Scientist: The target is a nicotinamide-nucleotide amidohydrolase family protein from an Actinomycetota bacterium, possibly a single domain. The site spans an exposed strand and neighbouring helices.

The target sequence: MTEPSVATALIDSLRQSGLKLAVAESLTGGQVAAAIVDVPGASDVFLGGVVAYATAAKTGMLGLSPALLESRGAVDADVAAEMARSCAERFATSCGVSKDRVLGLSSTGVAGPASQDGKPAGTVYVAACLGESIQVLDFHFEGDRNQVREQATQSALGLAVSLLRQL

The starting minibinder, our first baseline: MTLAQAADLAKDLWGFLKRIGLRRVRIEVEVEDDDGNVASQDELFDEDDDDVEIIPSDDDDYPGVINVRVRIFRLRR

Backbone model:
């Protein structure tokens, strides 16, 4: 018998807490959402997600301030926080769920090999937003492009599980 | 979230990060309360050591260690 995946643990925890989940991804390119939907029964809690890969898409799809993006760039702790907040709010509105019951989860960073926004490859921010509470994790992962993206994916899911355990 | 709760979050995160292959992780925890006061703590986690070591927050040179900064705050802008 294998141990449950982090995605399975997340789905179970959300169900037990009466919470829904929405994700906003950049460098992870849909891997967080894919890991979630791999779990049978994910539709009980998962509302959906957005891959806002281009900087302009963060404004257009998630409503992030152009001034914030211009001053901080796309790879930034405050940008990650706003991505998480915005996706939770937008999916809550679209799906008719109270925003206080939607966990928003985000990822942005530099998979590499080139640097971006003044940040070296391996720089990753993941954020979680529930209600008015925000947690932002700032990582400097090692590895090639795919290793960075995988660590980012697993770390976003891990943050969500760990947060729910503190509730 | 209190600093003590944030430290528990960090320990739980370490358990997870270890399972995905990170061997040594420095977790810097920073909690901002509703009044804007900031409390912080740095912890060093090592897969070969079950004890958590609280370290000075101004030390950024831990070779072979993945640094993780955890900021916990409320959206008030």
């Amino acid at each position: 018998m294998t141990e449950p995946s982090v995605a399975t643990a997340l789905i179970d925890s959300l169900r037990q807490s009466g919470l829904k989940l929405a994700v906003a991804e950049s460098l992870t390119g849909g891997q967080v959402a894919a890991a979630i939907v791999d779990v049978p029964g994910a539709s009980d809690v998962f509302l959906g997600g957005v891959v806002a890969y281009a900087t302009a898409a963060k404004t257009g799809m998630l409503g992030l301030s152009p001034a914030l993006l211009e001053s901080r760039g796309a790879v930034d702790a405050d940008v990650a926080a706003e991505m998480a907040r915005s996706c939770a709010e937008r999916f809550a509105t679209s799906c008719g769920v109270s925003k206080d019951r939607v966990l928003g989860l985000s990822s942005t960073g530099v998979a590499g090999p080139a640097s971006q926004d003044g940040k070296p490859a391996g720089t990753v921010y993941v954020a979680a937003c529930l209600g008015e509470s925000i947690q932002v994790l700032d990582f400097h992962f090692e590895g090639d492009r795919n290793q960075v993206r995988e660590q980012a994916t697993q770390s976003a899911l891990g943050l969500a599980v760990s947060l729910l355990r503190q509730l | 979230m209190t600093l003590a709760q944030a430290a528990d979050l960090a320990k739980d995160l370490w358990g997870f990060l270890k399972r995905i292959g990170l061997r040594r992780v420095r977790i810097e925890v920073e909690v901002e309360d509703d009044d804007g006061n900031v409390a912080s703590q740095d912890e060093l986690f090592d897969e070969d050591d079950d004890d958590v070591e609280i370290i000075p927050s101004d030390d950024d040179d831990y070779p072979g260690v993945i640094n993780v900064r955890v900021r916990i705050f409320r959206l008030r802008r």

How do they meet?

Colleague: The binder's fourth strand pairs with the target's strand along Ile134 to Asp138, while its first helix lies against the target helix carrying Ser162. All structures and outcomes here come from computation, not experiment.

Scientist: What does swapping the binder's Val68 to Phe do?

Colleague: It is predicted to impair binding severely. Valine rests against the target's Phe139; with phenylalanine, no reliable placement emerges. The ring probably needs too much room.

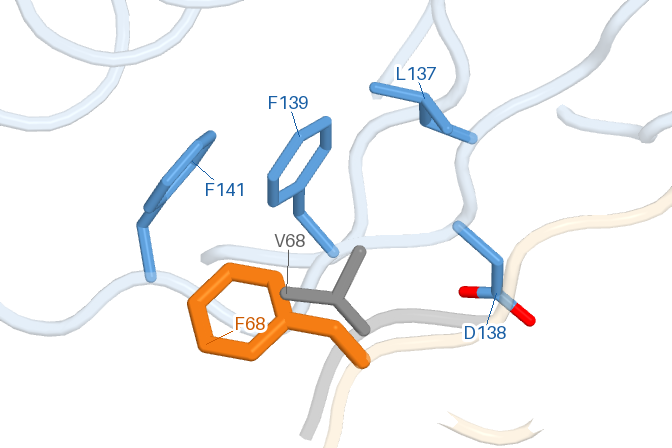
Val68 to Phe near the target's Phe139, with the old side chain gray, the new orange and target residues blue. Dashes in these pictures mark polar contacts in a single prediction; some don't hold up in repeat predictions, and the text doesn't count them.

Scientist: And Asp8 to Pro, Leu17 to Gly and Arg77 to Tyr?

Colleague: That candidate is far inferior by the score, and its position is uncertain. Leu17 meets the target's Phe139 in the baseline, while the other two hardly participate. Proline and glycine can both destabilize helices, but the swaps aren't separated.

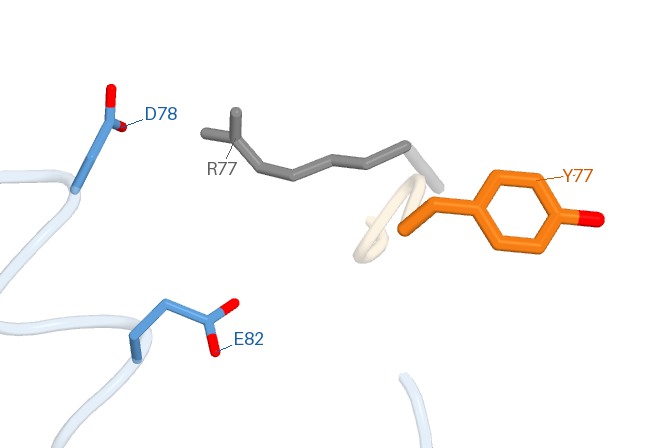
Arg77 to Tyr, with the target's Asp78 and Glu82.

Scientist: Leu17 to Tyr alone?

Colleague: The predicted effect is strongly negative, again without dependable docking. The space beside the target's Phe139 seems to suit leucine better than a larger ring with a polar tip.

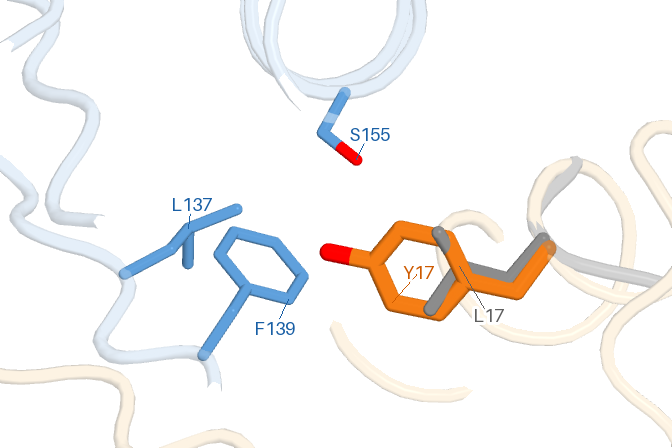
Leu17 to Tyr near the target's Leu137, Phe139 and Ser155.

Scientist: What about Asp12 to Phe, Leu13 to Gln and Arg74 to Gln?

Colleague: It is less likely to bind, by the model. Phe12 still touches the target's Ser162 and Arg165 but loses aspartate's hydrogen bond and salt bridge. Gln13 only grazes the target's Leu137, which leucine lies against, and Gln74 drops the salt bridge to its Glu132. Any of these could contribute.

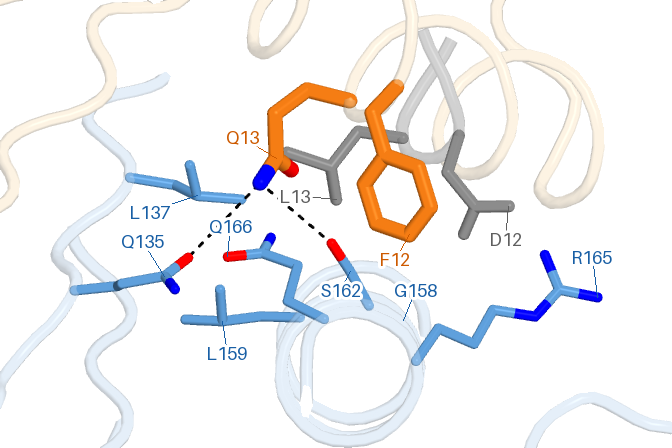
Asp12 to Phe and Leu13 to Gln near the target's Leu137, Ser162 and Arg165.

Scientist: Leu13 to Gln with Arg69 to Tyr?

Colleague: The pair is inferior by the score. Gln13 hydrogen-bonds to the target's Gly158 backbone, but Tyr69 loses arginine's backbone pairing with the target's Asp138. The binder shifts, giving up salt bridges to the target's Asp78 and Glu132, and its new contacts apparently don't compensate.

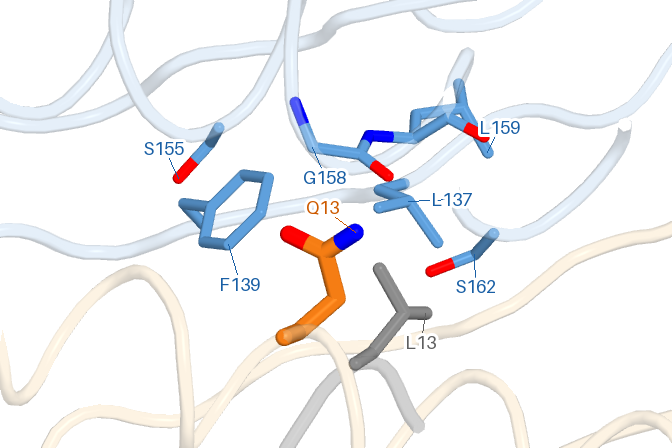
Leu13 to Gln near the target's Leu137, Gly158 and Ser162.

Scientist: Phe16 to His?

Colleague: This is predicted to improve binding, and becomes the baseline. Histidine keeps phenylalanine's contacts with the target's Val6, Gln154 and Gly158, adding a hydrogen bond to the Gln154 backbone. The binder's Leu13 backbone also bonds to the target's Ser162. A smaller, polar ring plausibly serves both packing and hydrogen bonding.

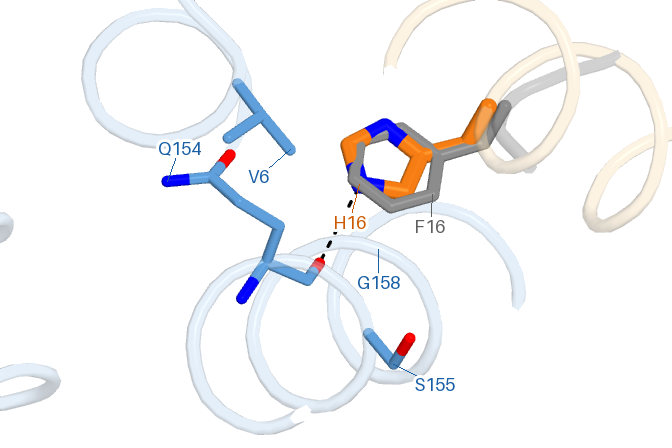
Phe16 to His near the target's Val6, Gln154 and Gly158.

Scientist: Val70 to Met and Leu75 to Tyr?

Colleague: The predicted effect is positive, so both carry forward. The partners stay the same: the target's Leu137 for position 70, and its Arg85, Glu132 and Ile134 for position 75. Larger side chains may cover them more fully, though neither swap can be credited alone.

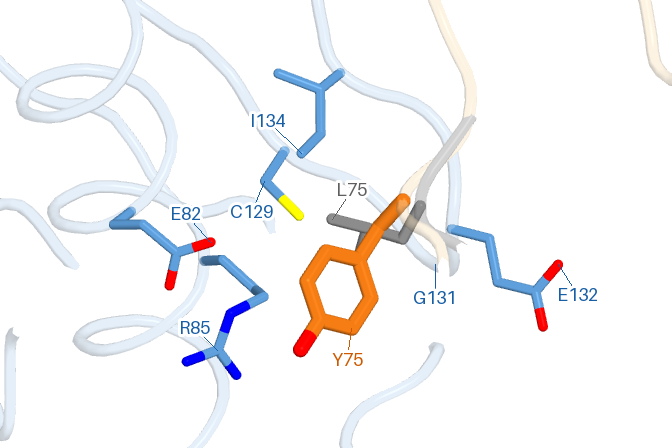
Leu75 to Tyr near the target's Arg85, Glu132 and Ile134.

Scientist: How about Leu9 to Phe and Phe73 to Ile?

Colleague: By the model, binding becomes much less likely. Phe9 reaches further than leucine, to the target's Gln135 and Leu159, while Ile73 keeps its backbone pairing but loses the target's Val136. Crowding or lost coverage could be responsible; touching more residues doesn't guarantee a better fit.

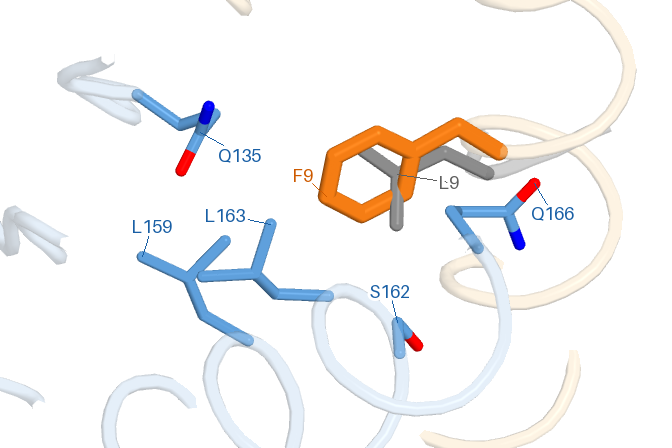
Leu9 to Phe near the target's Gln135, Leu159 and Leu163.

Scientist: Leu22 to Met with Ile66 to Asn?

Colleague: The predicted effect is neutral, and the baseline stays. Met22 settles against the target's Phe141, which leucine only brushes, while Asn66 loses isoleucine's contact with the target's Glu142. These might cancel, or both matter little.

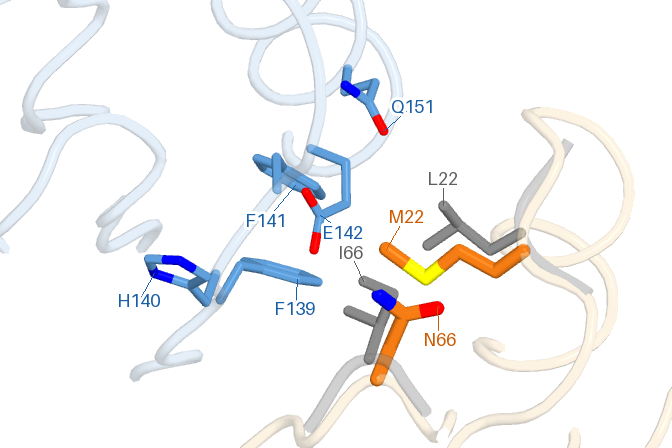
Leu22 to Met and Ile66 to Asn near the target's Phe141 and Glu142.

Scientist: Met1 to Gln, Leu9 to Asn and Leu17 to Asp?

Colleague: Together they are predicted to impair binding greatly, leaving no trustworthy arrangement. Met1 is peripheral, but both leucines face the target. Making them polar probably removes hydrophobic support, particularly with a charge beside the target's Phe139.

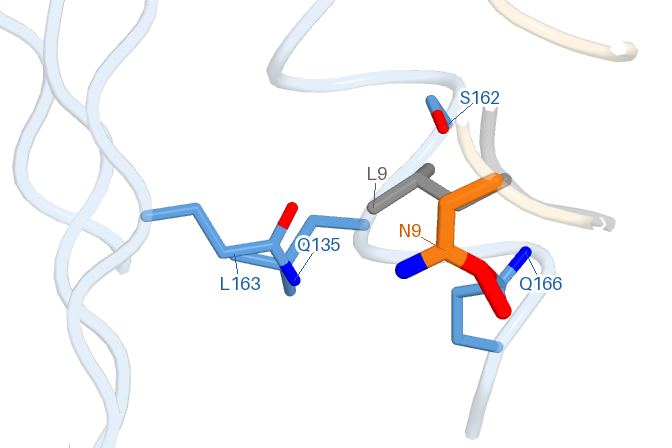
Leu9 to Asn near the target's Ser162, Leu163 and Gln166.

Scientist: Asp12 to Glu, His16 to Phe and Arg19 to Gln?

Colleague: The candidate is level with the baseline by the score, so isn't kept. Glu12 retains the salt bridge to the target's Arg165. Phe16 loses histidine's hydrogen bond but touches the target's Val161, and Gln19 loses a salt bridge to its Glu3. Histidine's advantage may therefore depend on context.

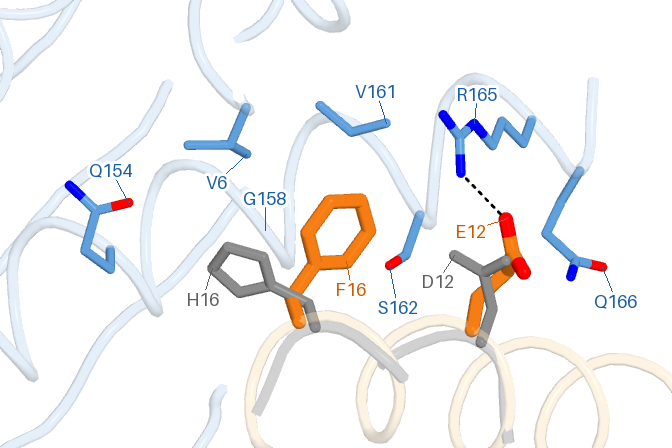
His16 to Phe and Asp12 to Glu near the target's Gln154, Val161 and Arg165.

Scientist: Leu22 to Met, Glu43 to Tyr and Asn67 to Pro?

Colleague: This one is superior by the score and becomes the baseline. Met22 again meets the target's Phe141; Tyr43 stays clear, and Pro67 only skims the target's Asp138. The binder's His16 trades the target's Val6 and Gln154 for Val161 and a hydrogen bond to Ser162. Met22 also appears in a neutral candidate, so the source of the gain is unresolved.

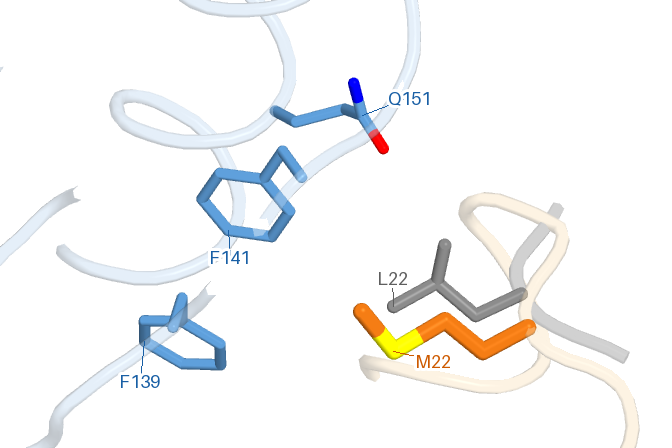
Leu22 to Met near the target's Phe139, Phe141 and Gln151.

Scientist: Asp12 to Glu by itself?

Colleague: Predicted binding is essentially unchanged, and aspartate stays. The salt bridge to the target's Arg165 survives, while hydrogen bonds from the binder's positions 12 and 16 to the target's Ser162 disappear. The charge seems to matter more than those bonds.

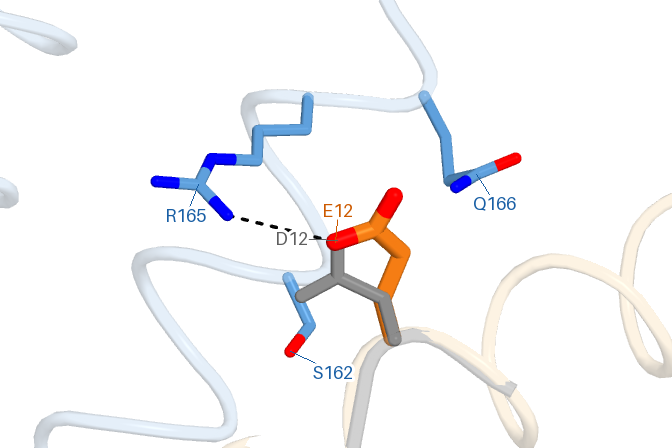
Asp12 to Glu near the target's Ser162 and Arg165.

Scientist: Val25 to Ile and Ala39 to Ser?

Colleague: They leave the candidate about as likely to bind, by the model, and aren't adopted. Neither position engages the target steadily, before or after.

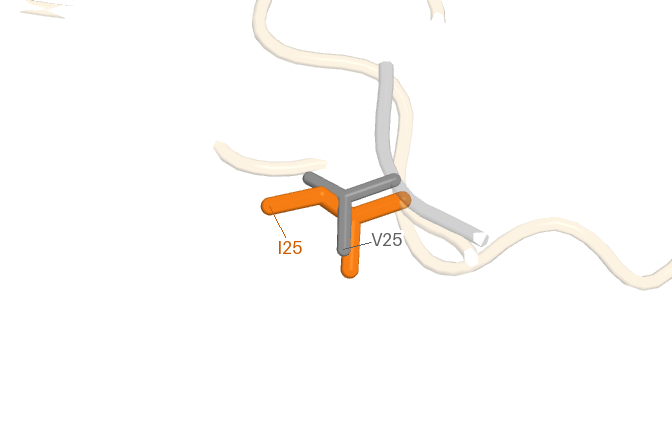
Val25 to Ile, with no target residue close enough to draw.

Scientist: Tyr75 to Trp?

Colleague: The predicted effect is negligible, so tyrosine remains. Tryptophan keeps the target's Arg85 and Ile134 and hydrogen-bonds to its Glu82, but loses side-chain packing with its Glu132. Either ring appears to fit.

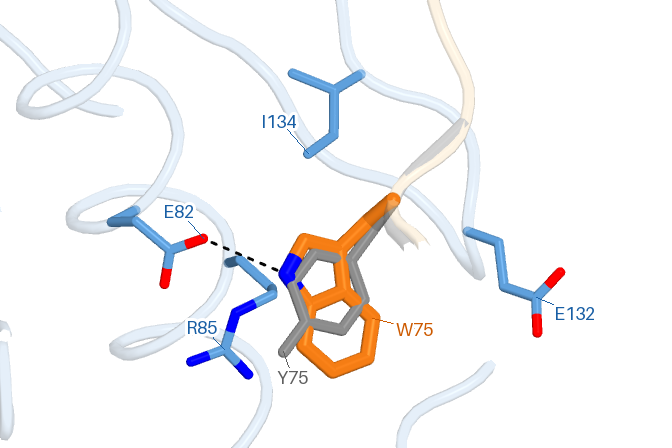
Tyr75 to Trp near the target's Glu82, Arg85, Glu132 and Ile134.

Scientist: Asp12 to Gly and Met70 to Val?

Colleague: That pair is markedly inferior by the score. Val70 still meets the target's Leu137, but Gly12 loses the salt bridge to its Arg165, and the binder helix's hydrogen bonds to its Ser162 vanish. Glycine may loosen the helix, though the smaller valine could contribute too.

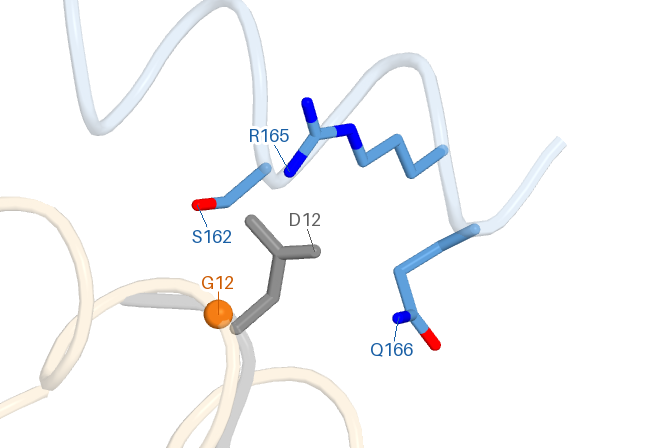
Asp12 to Gly near the target's Ser162 and Arg165.

Scientist: Asp12 to Glu, Leu13 to Val and Phe73 to Glu?

Colleague: The combination is predicted to impair binding. Val13 keeps the target's Leu137 but loses the backbone bond to its Ser162, while Glu73 loses its Val136 and brings charge to a hydrophobic patch. Glu12 is neutral alone, which points toward the other two.

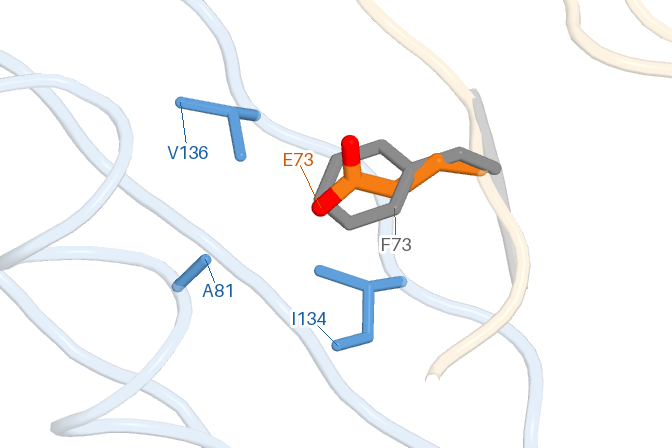
Phe73 to Glu near the target's Ala81, Ile134 and Val136.

Scientist: Which design is best overall?

Colleague: The baseline carrying His16, Met22, Tyr43, Pro67, Met70 and Tyr75. It is far superior to the start by the score, with a confidently predicted interface.

Its sequence: MTLAQAADLAKDLWGHLKRIGMRRVRIEVEVEDDDGNVASQDYLFDEDDDDVEIIPSDDDDYPGVIPVRMRIFRYRR

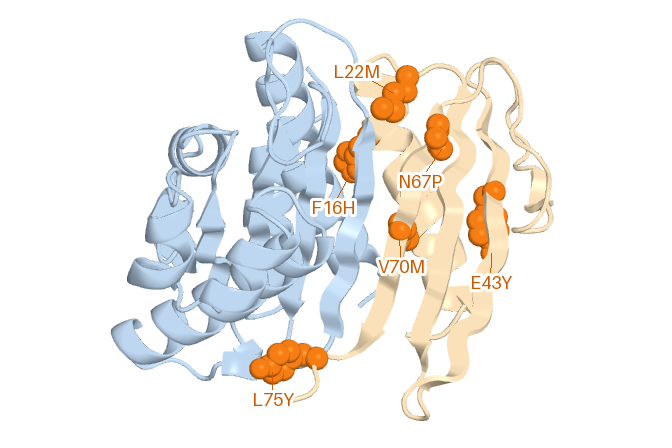
The final complex, target pale blue and binder pale orange, with side chains that differ from the start as orange spheres.

Scientist: So what does this target want from a binder?

Colleague: The predictions favor a strand paired through binder positions 69, 71, 73 and 75, with Arg71 and Arg74 facing the target's Asp78 and Glu132. Hydrophobic side chains carry the middle: Leu13 and Met70 against the target's Leu137, Leu17 and Val68 against its Phe139, and Phe73 over its Ile134 and Val136.

On the binder's helix, they favor leucine at 9, an acid at 12 for the target's Arg165, and a ring at 16, with histidine ahead in the isolated comparison. At the edges, methionine fits at 22, and tyrosine or tryptophan at 75.

The clearest things to avoid are aromatic rings at 17 and 68. Combined swaps also argue, less directly, against glycine or proline within the helix, polar replacements for its interface leucines, and losing the ring at 73.